The target is the addiction module antidote protein, HigA family, from Alphaproteobacteria.

Target sequence: MRMMADQRDFPPLKPGIFLRDRVLRRPGSRITQEALADALDVSRFTVNQIVNGHRAITADMAVRLAFVLGTSPDLWLDMQKRVDLFEAGRRLAHEMPKLVKLRREEAQPFISGD

Starting antibody Fv, numbered sequentially along each chain: VH: QVQLQQSDAELVKPGASVKISCKASGYTSIINLMHWVKQKPEQGLEWIGYINIRTGFTKYNEKFKGKATLTADKSSSTAYMQLNSLTSEDSAVYFCKMDPYDYWGQGTTLTVSS VL: DIVMTQSQKFMSTSLGNRVSVTCKASQNIDDALAWFQQKPGQSPKTLIYSASKRHSGVPDRFTGSGSGTDFTLTINNVQSEDLAEYFCQQRFNNPKTFGGGTKLEIK

Computed backbone of the complex, before any changes:
Amino acid sequence: MRMMADQRDFPPLKPGIFLRDRVLRRPGSRITQEALADALDVSRFTVNQIVNGHRAITADMAVRLAFVLGTSPDLWLDMQKRVDLFEAGRRLAHEMPKLVKLRREEAQPFISGD
Amino acid sequence: QVQLQQSDAELVKPGASVKISCKASGYTSIINLMHWVKQKPEQGLEWIGYINIRTGFTKYNEKFKGKATLTADKSSSTAYMQLNSLTSEDSAVYFCKMDPYDYWGQGTTLTVSS
Amino acid sequence: DIVMTQSQKFMSTSLGNRVSVTCKASQNIDDALAWFQQKPGQSPKTLIYSASKRHSGVPDRFTGSGSGTDFTLTINNVQSEDLAEYFCQQRFNNPKTFGGGTKLEIK
Repeated sequence: MRMMADQRDFPPLKPGIFLRDRVLRRPGSRITQEALADALDVSRFTVNQIVNGHRAITADMAVRLAFVLGTSPDLWLDMQKRVDLFEAGRRLAHEMPKLVKLRREEAQPFISGD
Repeated sequence: QVQLQQSDAELVKPGASVKISCKASGYTSIINLMHWVKQKPEQGLEWIGYINIRTGFTKYNEKFKGKATLTADKSSSTAYMQLNSLTSEDSAVYFCKMDPYDYWGQGTTLTVSS
Repeated sequence: DIVMTQSQKFMSTSLGNRVSVTCKASQNIDDALAWFQQKPGQSPKTLIYSASKRHSGVPDRFTGSGSGTDFTLTINNVQSEDLAEYFCQQRFNNPKTFGGGTKLEIK
């Protein structure tokens, strides 16, 4: 897993912050949180929590965002995946010594070593 | 600039139905929510609901469920509001308003008279 | 439903003065508030959205302020063309609801 090996000191960009900066604060857009919430058929509270980085983007929300904004759902989920792996890696950092590696002599790489 | 052109004033008898149109032009947003608003001098402004012109999805103020029916023609960017079982209480000016840019139509005066 | 209250139904002022129109929400609506101007015989015109952002083409003498429950539309250097009724609307929850309006008269 690339995240465990990377040990980066700074968090990846949250998809909600990307949504805030690229959709709500895009010059000339004038899209409000309430208009976006109406378009997504969710509460304004939900949109507020997402754009402030307090709520993760689920697969359901990624599909809704992709439909409304004309993106792929993968755009949203890829950003969320990076956040989730970073946070799990930090949470589990002190647990790693307790884990047991199960590797064969013919080791297979865990990342793009294909 | 969004421009909203509403259909002409209507004079109708109690018990009839009427269909008011609102044609949108000049908009560039992918969020196309058309709101409808009722105005009576003594009762102020009331929100009726909205329709997503792209998908036909609607939301209603509970007060107007059964009274108002919102539809849209995506190909002409035209929203419609049908008002049923008309009474004198339905006499008002009806406005359309397009999100997210908050441009208003010119209003359609409905007079229900016996 | 969220009740929007504009406690002053009528206001009177002179040219060049500063006036403030107030709007109070029955619960927190964050900044999900708009202000509209309606001149006699005309449709509403959007002045302010998101509590404080001016709509396209609105003179900078119109300013919006507030968040949560208490909101103010301030008109500086009042002009004769500001004779109108001013409405607030909350967009936080459905149904969207309007204040009762404030009619501004110019002496």

All structures and binding effects here are computed predictions, not laboratory measurements.

Step 1 is VH Y101N, and predicted engagement of the target intensifies. The CDR-H3 tyrosine rests against target R30, whereas asparagine makes a backbone hydrogen bond with it, and neighbouring VH P100 now contacts that arginine too. Removing the bulky ring may let the loop settle better. This variant becomes the current lead.

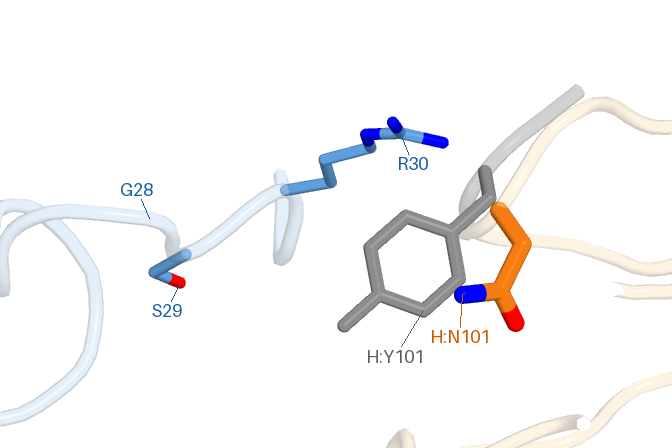
VH Y101N beside target G28, S29 and R30, with the old side chain gray, the new one orange and target residues blue. Dashes in these pictures mark polar contacts in a single prediction; the text counts only contacts that most of the models share.

Step 2 is VL H55L, and with it the binder's hold is predicted to loosen. Both CDR-L2 side chains lie against target R30, but only histidine hydrogen-bonds to it, which suggests that polarity matters here. Histidine stays.

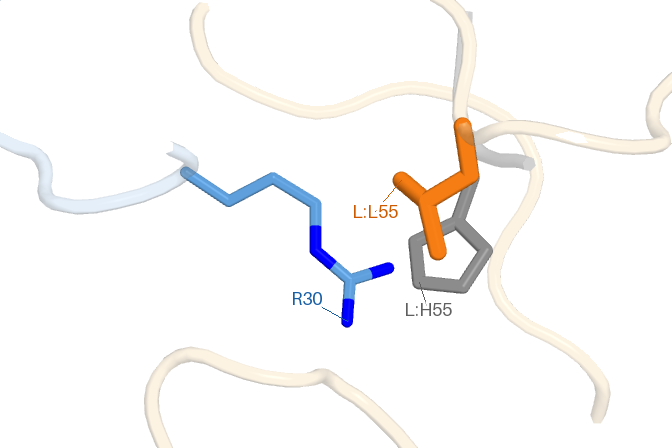
VL H55L beside target R30.

Step 3 combines VH T55Y, VL D30V and VL R91K, which are expected to weaken the complex. Tyrosine adds a hydrogen bond to the backbone of target F67, and lysine keeps the contact with target E34, but valine gives up a salt bridge to target R44. That loss is a plausible cost, although no substitution is isolated. None is kept.

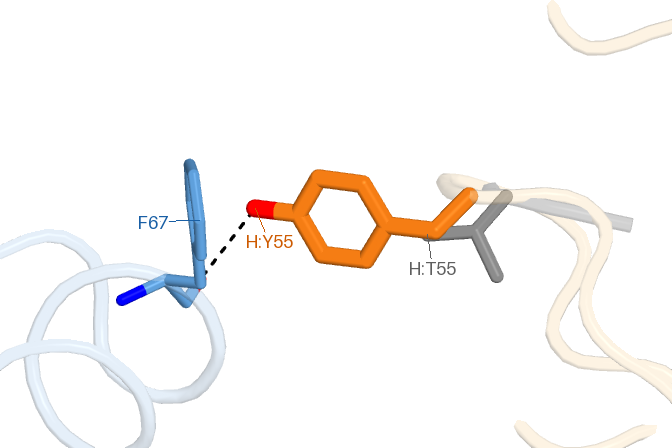
VH T55Y beside target F67.

Step 4 brings VH L33N, VH Y103G and VL D30E: a large predicted setback. Asparagine only grazes target D38, where leucine packs, and glycine drops a faint contact with target R30. Glutamate preserves the salt bridge to target R44, and VL R91 gains one to target E34. Lost packing may outweigh that gain, and the set is discarded.

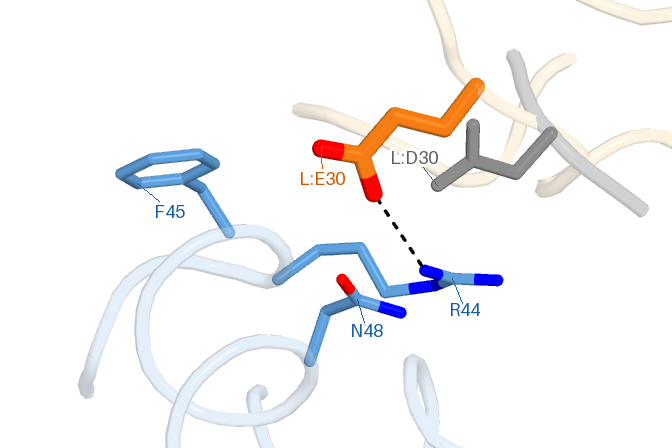
VL D30E with target R44, F45 and N48.

Step 5 introduces VH L33K, which sharply lowers modelled binding. The CDR-H1 leucine sits against target D38, so lysine might seem a natural charge partner. However, the variant cannot be placed reliably on the target, leaving no contacts to explain the result. Leucine stays.

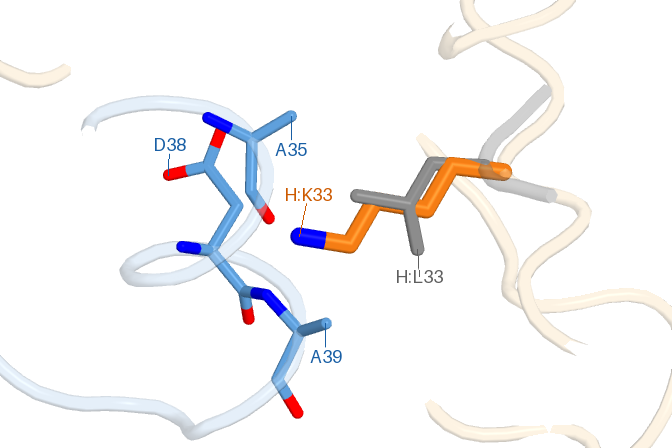
VH L33K laid onto the earlier design's pose, with target A35, D38 and A39.

Step 6 is VH N101H, which is predicted to bind about as strongly as the current lead. Histidine merely brushes target R30, so asparagine's backbone hydrogen bond appears dispensable. The current lead retains asparagine.

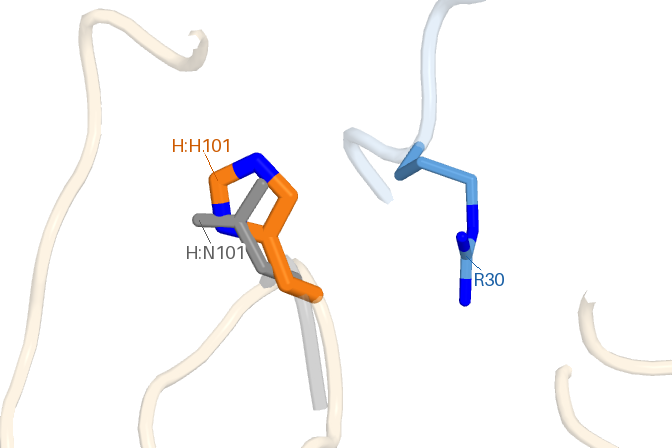
VH N101H beside target R30.

Step 7 makes VH Y103K, VL A32I and VL F92R, and predicted engagement wanes greatly. Isoleucine reaches target E34 as well as R44, but neither new basic residue finds a steady partner. Target R44 loses both the phenylalanine packing and its salbridge partner VL D30. Replacing a ring with a positive charge beside an arginine could be responsible, though the effects cannot be separated. All are dropped.

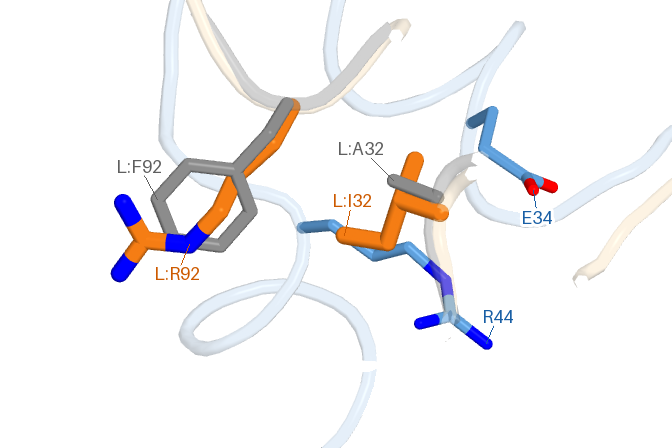
VL A32I and VL F92R with target E34 and R44, the old binder laid onto the new pose.

Step 8 is VL R91G, and the binder's hold is expected to loosen considerably. The CDR-L3 arginine lies along target E34, which glycine hardly reaches, and VH P100 also loses contact with target R30. A long, positive side chain probably suits this acidic spot, and arginine remains.

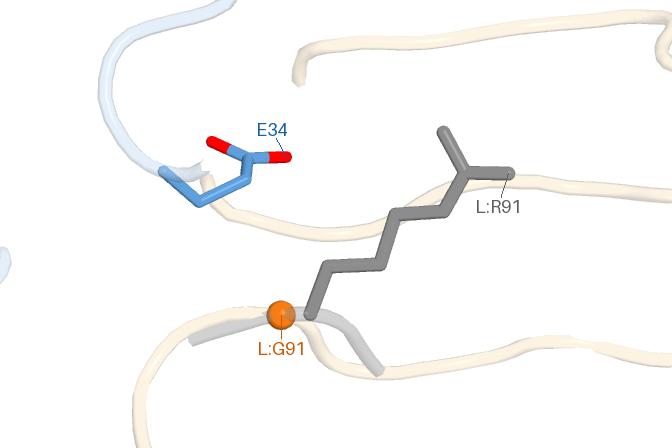
VL R91G beside target E34.

Step 9, VL S50Y, is expected to weaken the complex. The CDR-L2 serine only skims target T32, while tyrosine packs against target T32 and Q33 and hydrogen-bonds to the latter's backbone. These added contacts do not explain the decline. Serine stays.

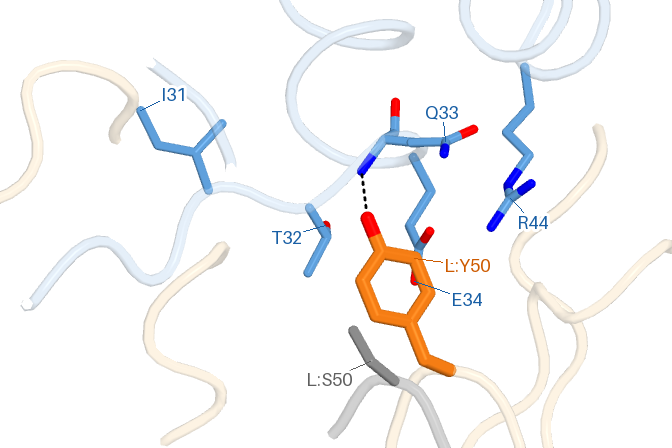
VL S50Y with target I31, T32, Q33, E34 and R44.

Step 10 combines VH N52F, VH F57L, VH D99E and VL N94S: a predicted improvement. In CDR-H2, phenylalanine replaces an unengaged asparagine and settles on hydrophobic target A39 and V68, while leucine keeps the contact with target D41. Glutamate reaches target A35, despite sitting near the like charges of target E34 and D38, and serine sheds a marginal contact with D38.

Nearby, VH Y50 gains a hydrogen bond to target D38, and VH L33 shifts from that residue to target A35. The new hydrophobic packing is an appealing explanation, but the credit belongs to the group. All four substitutions enter the current lead.

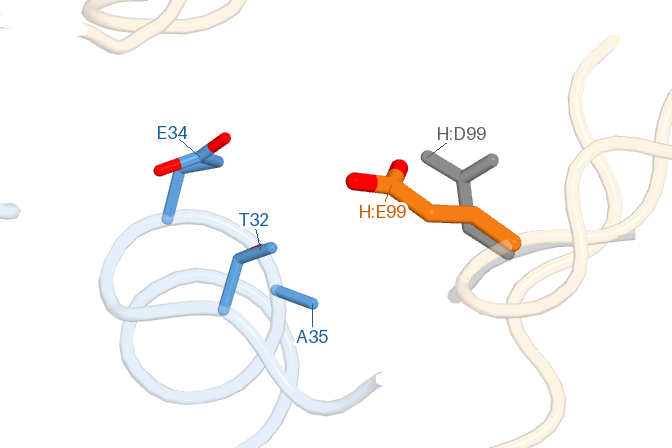
VH D99E with target T32, E34 and A35.

Step 11 introduces VL R91L, which greatly lowers computed binding. Leucine still touches target E34 but cannot complement its charge, so packing alone seems insufficient. Contacts also shift across the interface, with VH F52 and VH R54 no longer packing against target V68. Arginine is kept.

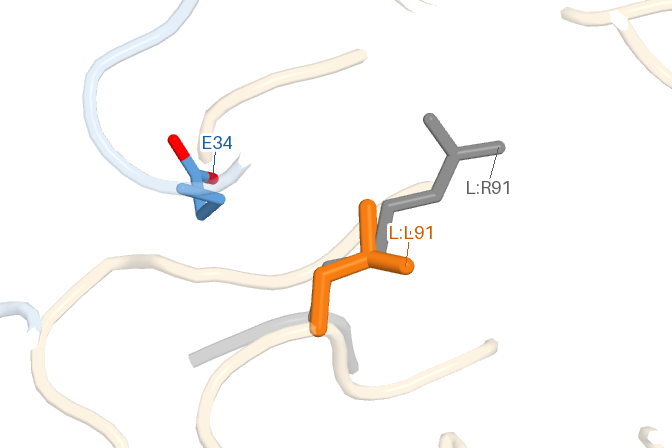
VL R91L beside target E34.

Step 12 is VH R54N, which is predicted to bind much less strongly. The CDR-H2 arginine hydrogen-bonds to the backbone of target F67 and V68, near the end of a helix. Asparagine makes no stable contact, presumably because it is too short, and several neighbouring interactions disappear too. The current lead is unchanged.

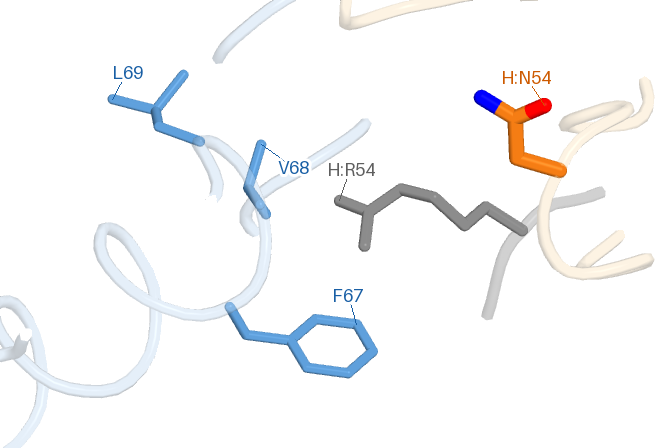
VH R54N with target F67, V68 and L69.

Step 13 makes VH T55L, VH L57F and VL S56D, and modelled engagement intensifies. Leucine extends threonine's contact with target F67 to V68, and the restored phenylalanine lies on target A39 instead of D41. In CDR-L2, aspartate turns a glancing contact with target R30 into a salt bridge, while VL R91 gains one with target E34. Better hydrophobic coverage and charge pairing may both contribute. All three substitutions join the current lead.

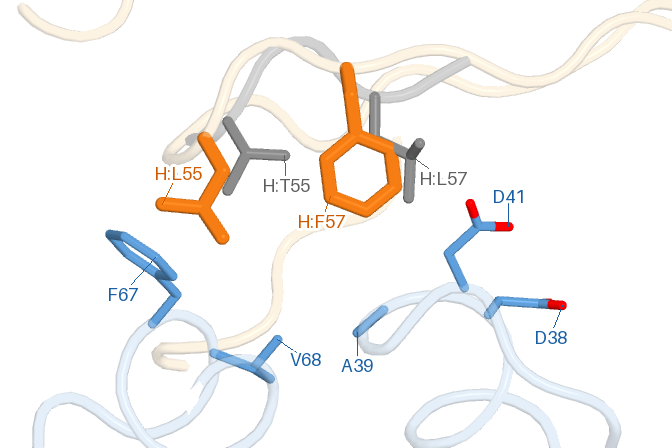
VH L57F and VH T55L with target D38, A39, D41, F67 and V68.

Step 14 is VH F57L alone, and the binder's grip is expected to stay about the same. Leucine trades phenylalanine's contact with target A39 for one with target D41, suggesting that either hydrophobic residue serves here. Phenylalanine is retained.

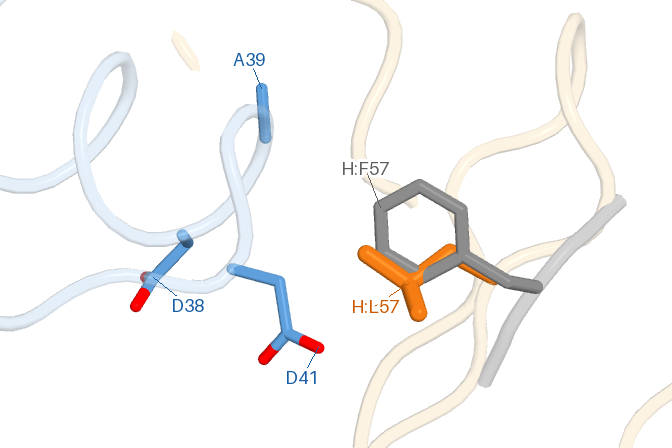
VH F57L with target D38, A39 and D41.

Step 15 combines VH L55E, VH P100L, VL R91L and VL K96H, which are expected to weaken the complex severely. No dependable pose emerges, so the new contacts are unknown. In the current lead, these VH positions pack against target F67, V68, R30 and I31, and the VL positions form salt bridges to target E34 and D38. Disturbing so much at once plausibly costs the fit, and nothing is carried forward.

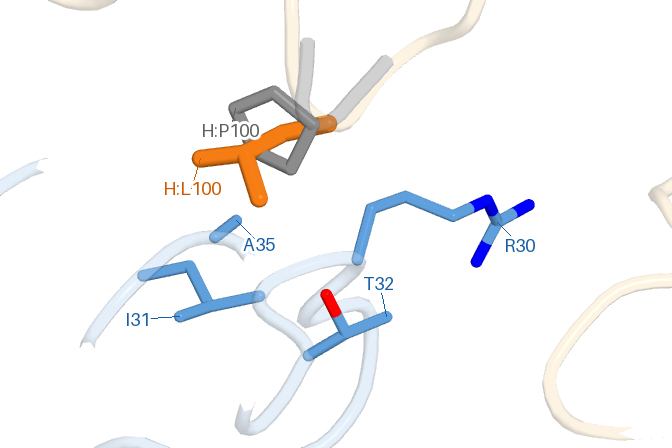
VH P100L laid onto the earlier design's pose, with target R30, I31, T32 and A35.

Step 16 brings VH L55M, VH F57Q, VH K59R and VL S50N: a major predicted setback. The original VH residues cover target F67, V68 and A39 and form a salt bridge to target D41, while the VL serine sits at the fringe. The variant's placement is too uncertain for contacts to identify a cause. The set is rejected.

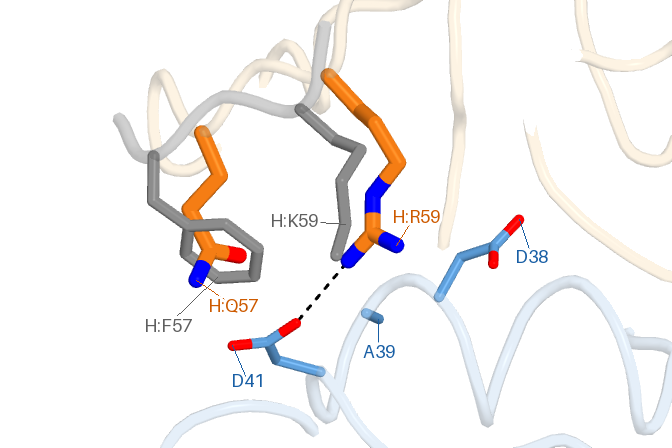
VH K59R and VH F57Q with target D38, A39 and D41.

Step 17 introduces VH R54G, which lowers predicted binding steeply. Without the arginine side chain, the hydrogen bonds to the backbone of target F67 and V68 vanish, and VH L55 loses its contact with V68. As with asparagine, the result points to arginine as an anchor, and it stays.

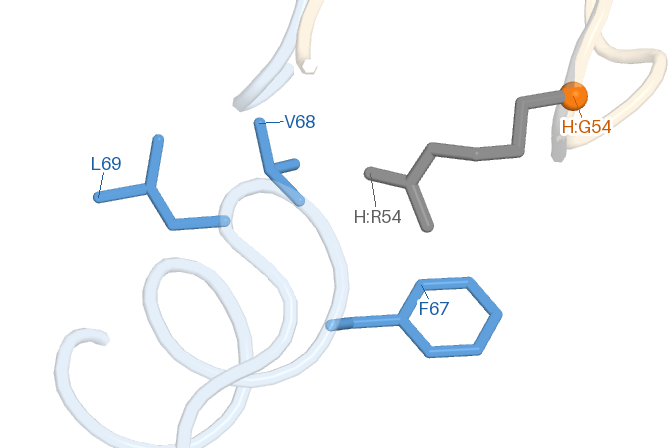
VH R54G with target F67, V68 and L69.

Step 18 combines VH F57L, VH N101Q and VL D56S, and the variant is predicted to bind less strongly. Leucine only skirts target D38, A39 and D41. Glutamine grazes target R30, which asparagine no longer steadily contacts, and serine forfeits the salt bridge to that residue. Since VH F57L alone is neutral, the lost bridge is a reasonable suspect, though VH N101Q may contribute. None is adopted.

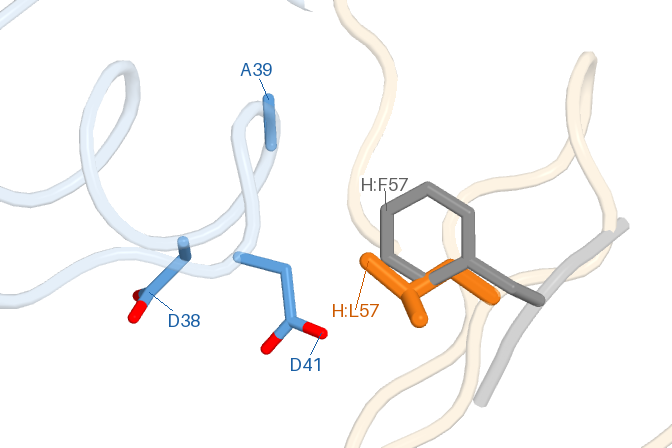
VH F57L near target D38, A39 and D41.

The best design overall is the one from step 13, predicted to bind far better than the start and with a confidently modelled interface. It carries VH N52F, T55L, D99E and Y101N, plus VL S56D and N94S. VH position 57 is back to its original phenylalanine.

Final sequence: VH: QVQLQQSDAELVKPGASVKISCKASGYTSIINLMHWVKQKPEQGLEWIGYIFIRLGFTKYNEKFKGKATLTADKSSSTAYMQLNSLTSEDSAVYFCKMEPNDYWGQGTTLTVSS VL: DIVMTQSQKFMSTSLGNRVSVTCKASQNIDDALAWFQQKPGQSPKTLIYSASKRHDGVPDRFTGSGSGTDFTLTINNVQSEDLAEYFCQQRFNSPKTFGGGTKLEIK

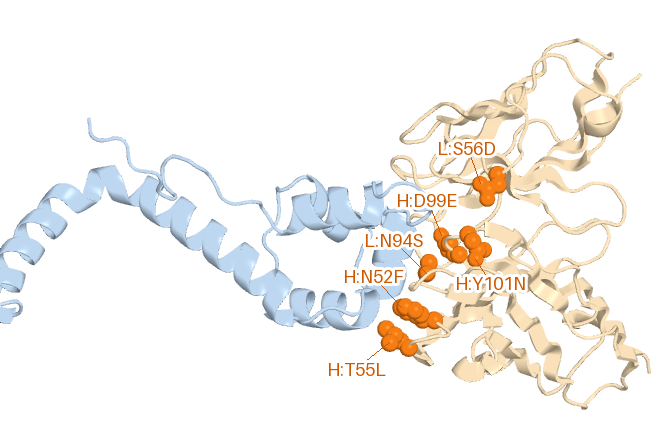
The whole final complex, with the target pale blue, the binder pale orange and side chains that differ from the start as orange spheres.

For this target, the predictions favor hydrophobic packing combined with well-placed polar partners. The clearest evidence supports arginine at VH 54, reaching the backbone of target F67 and V68, and arginine at VL 91, beside target E34. Nonpolar side chains at VH 52 and 55 cover target A39, F67 and V68, although their support comes from grouped substitutions. VH 33 favors leucine over lysine, and VH 57 accepts phenylalanine or leucine.

Around target R30, the models favor histidine at VL 55, probably aspartate at VL 56, and asparagine or histidine over tyrosine at VH 101. The best design also keeps VH K59 paired with target D41, VL K96 with target D38, and VL D30, D31 and F92 around target R44, though none of these is tested alone.

The predictions argue against shortening or neutralizing either anchoring arginine, placing tyrosine at VL 50, or assuming that an extra contact or a nearby opposite charge guarantees a gain.